Side-chain choices for a minibinder against the LUC7 GST C-terminal domain

Target, the GST C-terminal domain of glutathione S-transferase-like protein LUC7 from Fusarium sp.: DAATSAKIRQWISFFDGEVYPHMLDLVIWRVGIAPFDQSTETKALARLEFALDVLEKHLDGRKWLVGDELTLADLTGASSLLWAFMHIIDASERKRFPSVVAWYLRTIETEEVKEVFGPPNLIDVKRVHE

Starting minibinder, 77 residues: MTTSFMKELLKRMIIETKKEIEELAEELKEEGYGKDPEKIAELLALEKKIYALFSALGRTLSREREEEEMRERGLIP

Co-folded model of the target and the binder:
Amino acid sequence: DAATSAKIRQWISFFDGEVYPHMLDLVIWRVGIAPFDQSTETKALARLEFALDVLEKHLDGRKWLVGDELTLADLTGASSLLWAFMHIIDASERKRFPSVVAWYLRTIETEEVKEVFGPPNLIDVKRVHE
Amino acid sequence: MTTSFMKELLKRMIIETKKEIEELAEELKEEGYGKDPEKIAELLALEKKIYALFSALGRTLSREREEEEMRERGLIP
């Protein structure tokens, strides 16, 4: 219905604006696309962790972002975080956001999409600039 | 049929794009930072493409669900 559709669009806007760009800023020097920049790293990490905290609080007591079943909101969210879980959200970070981790794993292991996400690839210790 | 075809096409495109991203990222890592601006641009473009492909897959899955509901109600074959 209209209320459900509006919630889904709000989450998509959230991932597009508050997650994906900060994920990219953190990942691109780790994978060789751009030089390291301390100011960018500090800002992007703070922004990503804020977004993860928003997600953590929302997911307390919820299986999915909107309603009782998988929606575009969850798929957008998981895809916006795929590279983040591979490179940034290491074991230490995952302890801070257990509901987000559970939700992420639940989403990518859903039978409809499991083939396209592949097996989880969660980094143990993120690369830090020395 | 069209929805099912589109779903399978999008899944294949995501899998192929993911593979391209992984291969190109590994090549850039081995070459060192900043050595190949064309490959850097390509990797960023592929990452943005795969993000869009997941969005398209999500919309296709929603459409498939709607079609299944209509079929169960007898509104389409």

The site is mostly helical. It includes a hydrophobic stretch from target L24 to P35, a surface formed by D16, Y20, T76, S79, S80 and W83, and a segment where acidic E112 and E115 lie beside V116 and F117. The binder meets it with two helices and the loop between them. All structures and binding effects described here come from a structure prediction model, with no laboratory measurement behind them. Each variant is built on and compared with the template, the best design so far.

1. In helix 1, binder K11 hydrogen-bonds to the backbone of target E112 and rests against V116, while binder R65 in helix 2 forms a salt bridge with target E69. What does K11N/R65H do? Prediction: Computed binding goes down sharply. The model can no longer place the binder with confidence. Both new side chains are shorter and largely uncharged, so they may fail to reach the old partners, but neither mutation can be blamed alone.

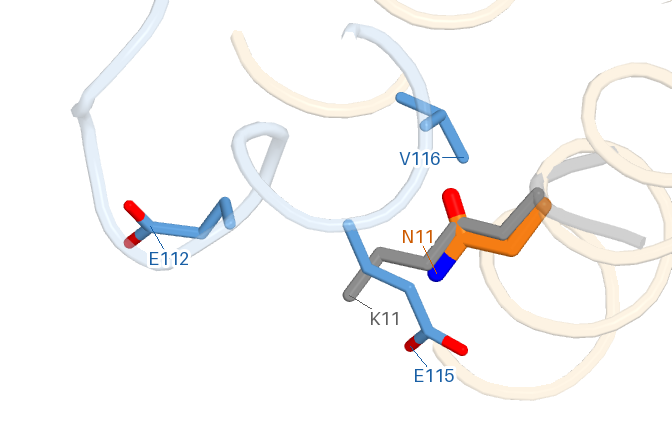
K11N beside target E112, E115 and V116, with the old side chain in gray, the new one in orange and target residues in blue. Only one of the repeated predictions is pictured each time, with dashes for its possible hydrogen bonds; the text counts only contacts that most of the models share.

2. Binder I40, early in helix 2, lies against I33 in a target loop. How does I40V fare? Prediction: Predicted affinity is essentially unchanged, and the template keeps I40. Valine still reaches target I33, which suggests that this contact does not need the extra carbon of isoleucine.

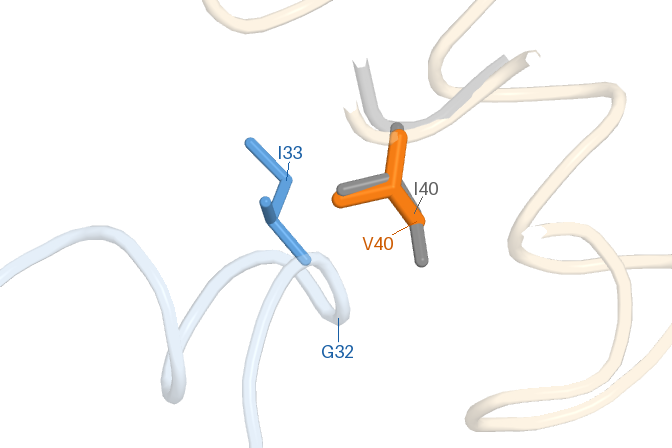
I40V with target G32 and I33.

3. Y33, in the binder's connecting loop, touches target G32. What follows from Y33R? Prediction: Computed binding stays about level, so the mutation is not adopted. Arginine finds no lasting partner on the target, implying that the tyrosine's contact with G32 contributes little in this template.

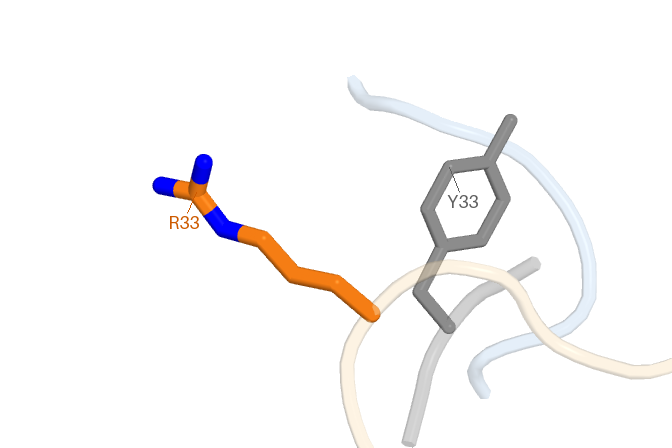
Y33R, with the old binder laid onto the new pose and no target residue close enough to draw.

4. Binder K11 and K18, both in helix 1, hydrogen-bond to the target backbone at E112 and F117, respectively. What is the effect of K11L/K18L? Prediction: Predicted binding is much weaker. No reliable arrangement of the complex emerges. Leucine is hydrophobic like the stem of lysine but has no amino group to offer a backbone carbonyl, so losing one or both hydrogen bonds is a plausible cause.

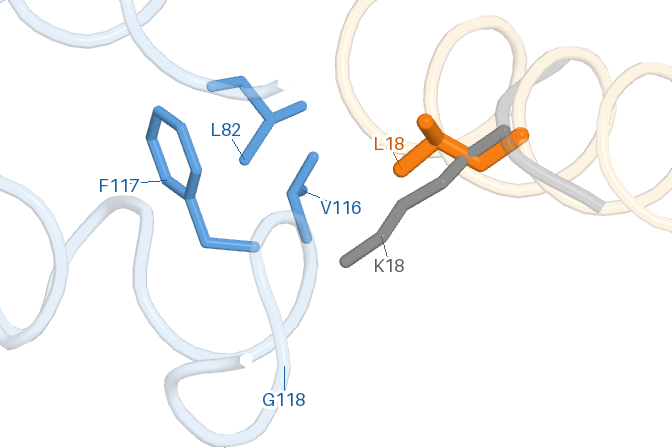
K18L with target L82, V116, F117 and G118.

5. The ring of binder F54, in helix 2, sits against target S79, V116 and F117, near where binder K18 bonds. How does K18T/F54S compare with the template? Prediction: The predicted effect is strongly negative. The binder's position becomes uncertain, leaving only the old contacts to reason from. Serine would leave the ring's space largely empty, and threonine is probably too short to replace lysine. Either could account for the loss.

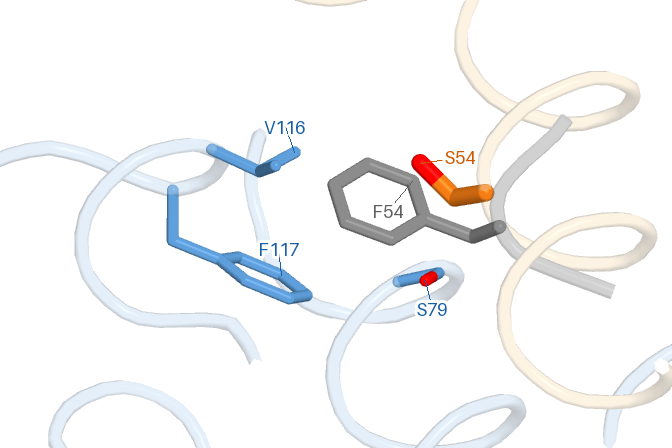
F54S with target S79, V116 and F117.

6. Binder L57, in helix 2, only grazes target V113 and V116. What happens with K11L/L57Y? Prediction: Predicted affinity falls steeply. The model settles on no trustworthy placement. The hydrogen bond from binder K11 is no longer possible, and tyrosine may also crowd the target. Each variant so far that replaces K11 fares badly, though always alongside another mutation.

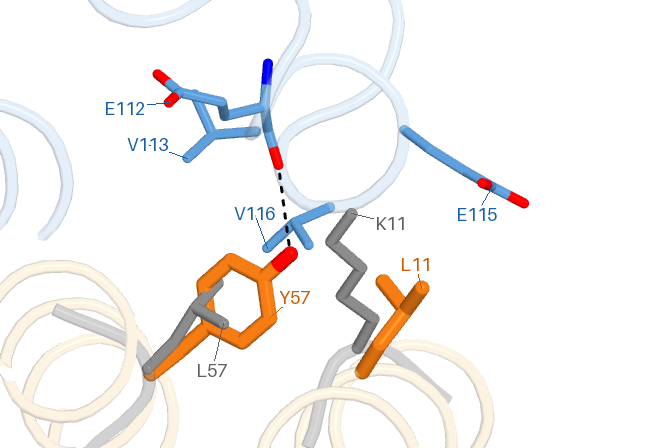
K11L/L57Y with target E112, V113, E115 and V116.

7. K18Y/F54M puts an aromatic ring at binder position 18 and a flexible hydrophobic chain at 54. How does the complex respond? Prediction: The pair is computed to be unfavorable, and the starting design remains the template. Again the binding geometry is unresolved. The loss is smaller than with K18T/F54S, perhaps because these larger residues preserve more nonpolar surface, but no contacts are available to confirm that.

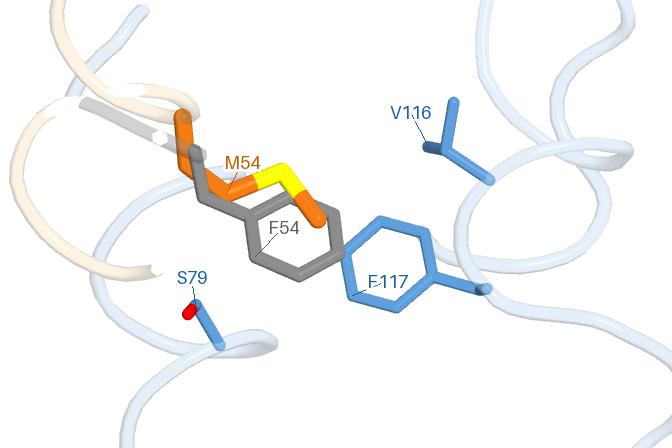
F54M with target S79, V116 and F117.

8. Binder S55, midway along helix 2, makes only glancing contact with target L72. What does S55K do? Prediction: Predicted binding is much stronger, and this variant becomes the template. Lysine forms a salt bridge with target D16 and lies against T76. Its length and positive charge appear to engage a carboxylate that serine cannot reach, and as the only mutation it earns the credit.

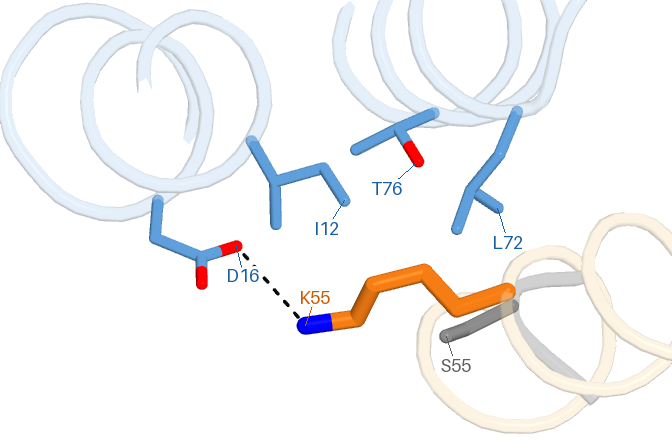
S55K with target I12, D16, L72 and T76.

9. Neither I50 nor E69, both in binder helix 2, has a persistent contact with the target. What comes of I50L/E69R? Prediction: Predicted affinity rises, and both mutations join the template. Binder R69 forms a salt bridge with target E69, which happens to share its number, while binder L50 still has no regular partner. Replacing an acid with a base near a target acid is the likelier explanation, although the pair does not isolate it.

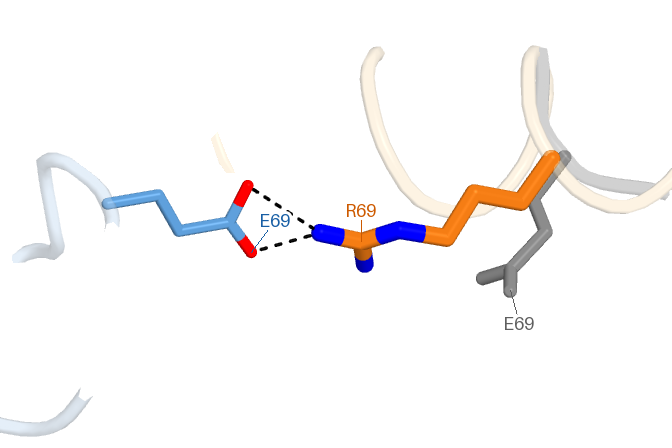
Binder mutation E69R with the target's own E69.

10. With binder L50 and R69 in place, what is the effect of returning to serine with K55S? Prediction: Computed binding goes down a long way, so K55 stays. The salt bridge to target D16 and the contact with T76 give way to a light brush against L72. Evidently the newer mutations cannot stand in for this lysine.

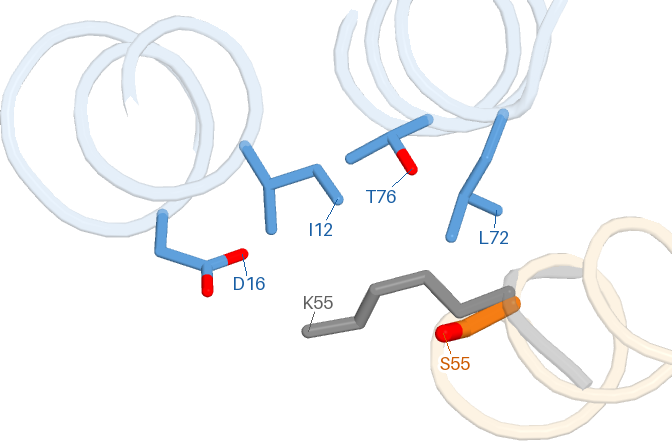
K55S with target I12, D16, L72 and T76.

11. Binder Y33 now lies along target G32, I33, A34 and P35, while binder P77 ends the chain. How does Y33I/P77R fare? Prediction: The predicted effect is neutral, and the template is unchanged. Isoleucine retains only the contact with target G32, and neither residue at binder position 77 engages the target consistently. The tyrosine's broader coverage seems to add little.

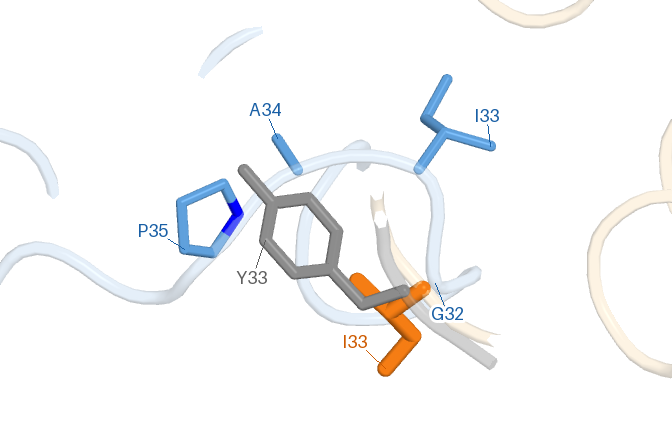
Y33I with target G32, I33, A34 and P35.

12. What happens when K55E reverses the charge on the binder side chain facing target D16? Prediction: The mutation is computed to be highly unfavorable and is dropped. Glutamate loses the salt bridge and only skims target L72 and T76. Elsewhere, binder E64 ends up near target E112, another acid. Repulsion may contribute, but since neutral serine also does badly, the missing lysine interactions may be explanation enough.

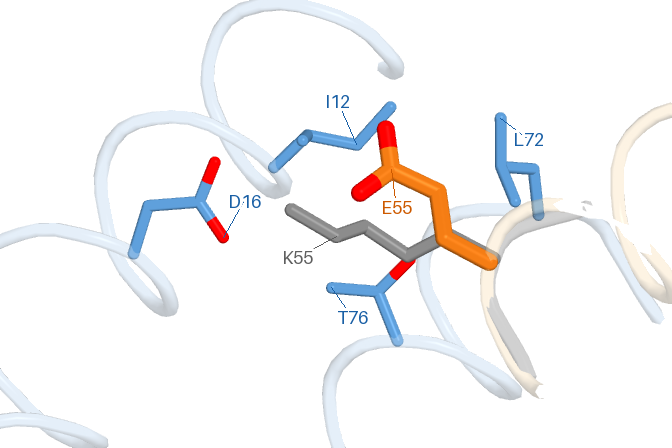
K55E with target I12, D16, L72 and T76.

13. In helix 2, binder I40 touches target I33, while binder E47 leans on target W83 and hydrogen-bonds through its own backbone to target Y20. What does I40G/E47M do? Prediction: Computed binding goes up, and both mutations enter the template. Glycine nearly loses touch with target I33, while methionine keeps the contacts with Y20 and W83. Binder I21 and L50 now also meet target W83, and binder L43 reaches target V31. Methionine probably suits this nonpolar neighborhood better than a carboxylate, and glycine may let the helix settle differently, but their shares cannot be separated.

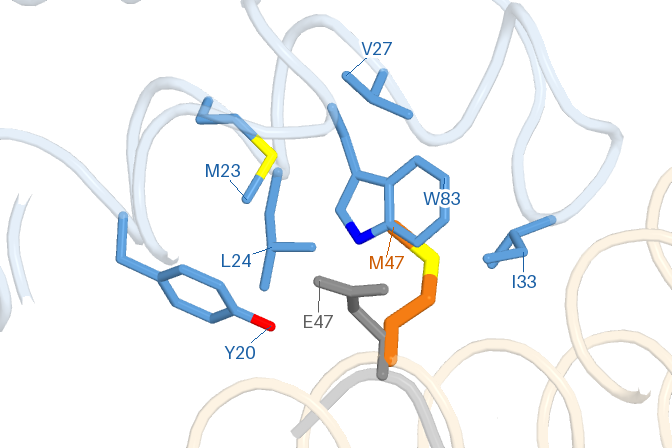
E47M with target Y20, M23, L24, V27, I33 and W83.

14. Also in helix 2, binder L43 contacts target V31 and I33, and binder Y51 hydrogen-bonds to target D16 while lying against Y20, T76, S79 and S80. What follows from L43W/Y51M? Prediction: Predicted affinity holds about steady, and neither mutation is kept. Tryptophan adds contacts with target L24 and V27, whereas methionine gives up those with D16 and T76. Binder L28 gains target I33, binder K55 shifts from target T76 to L72, binder R59 loses L72, and binder E8 approaches the like-charged target E115. Gains and losses may cancel.

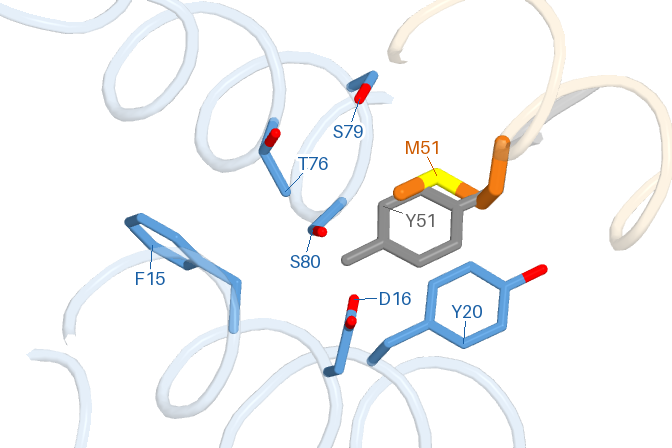
Y51M with target F15, D16, Y20, T76, S79 and S80.

15. Binder K49 sits in helix 2 and binder L75 in the C-terminal loop. How does K49A/L75R compare with the template? Prediction: Computed binding is much the same, so the template stands. Neither position holds a stable contact with the target before or after, which fits the lack of response to moving a positive charge between them.

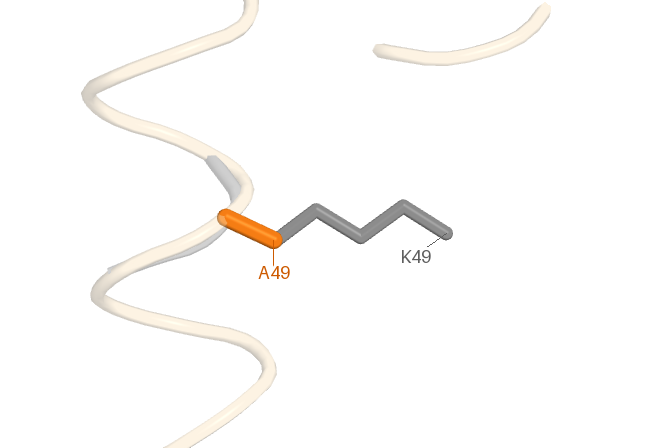
K49A, with no target residue near enough to be drawn.

16. Binder I14 and I15, in helix 1, both rest on target V116. What is the effect of I14L/I15L? Prediction: Predicted binding shows no clear change, and the isoleucines stay. Both leucines still meet target V116, and binder L15 also touches target E115. Farther away, binder Y33 trades target I33, A34 and P35 for V31. Either branched hydrophobic shape appears to serve here.

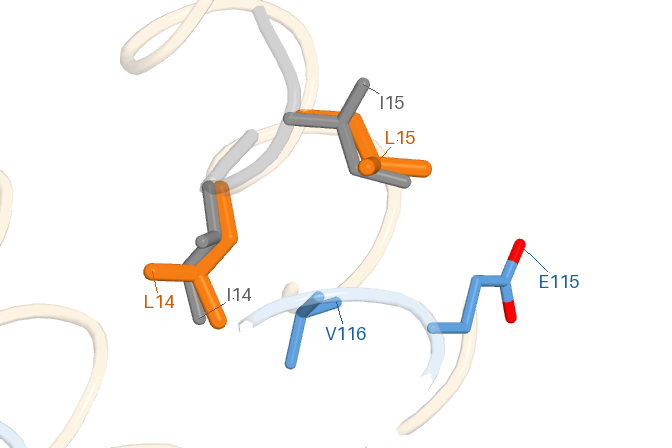
I14L/I15L with target E115 and V116.

The best design overall is variant 13, which carries I40G/E47M/I50L/S55K/E69R and is predicted to bind far more strongly than the start, with a confidently modelled interface: MTTSFMKELLKRMIIETKKEIEELAEELKEEGYGKDPEKGAELLALMKKLYALFKALGRTLSREREEERMRERGLIP

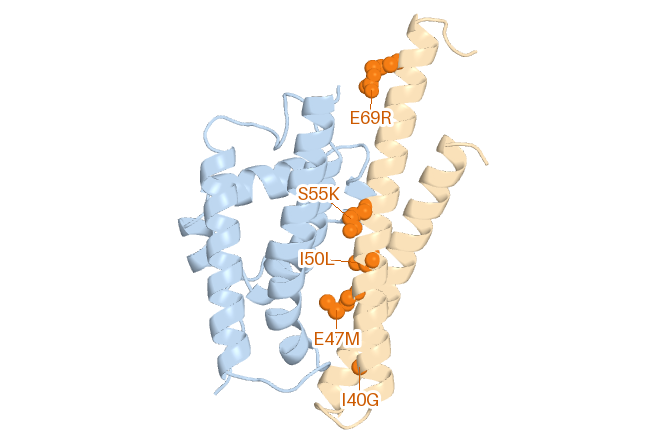
The whole final complex, with the target in pale blue, the binder in pale orange and side chains that differ from the start as orange spheres.

The predictions most clearly favor lysine at binder position 55, where it pairs with target D16 and lies against T76. Both serine and glutamate there are computed to be far worse. Arginine at binder position 69 may also suit the target's acidic surface, though it arrives with I50L and its salt bridge is absent from the final model. In that model, binder R65 pairs with target E112 and hydrogen-bonds to the backbone of target L70.

Around target V116 and F117, the predictions favor keeping binder K11 and K18 as hydrogen-bond donors to the backbone, F54 as an aromatic contact, and branched hydrophobic residues at 14 and 15. Replacing K11, K18 or F54 is best avoided, with the caution that all the evidence comes from paired mutations. Around target W83, they lean toward nonpolar side chains such as binder I21, M47 and L50. Binder L43 and Y51 also sit in the interface, but can change together to other large, mostly nonpolar residues at little predicted cost. Binder positions 33, 40, 49, 75 and 77 appear tolerant of the substitutions tried.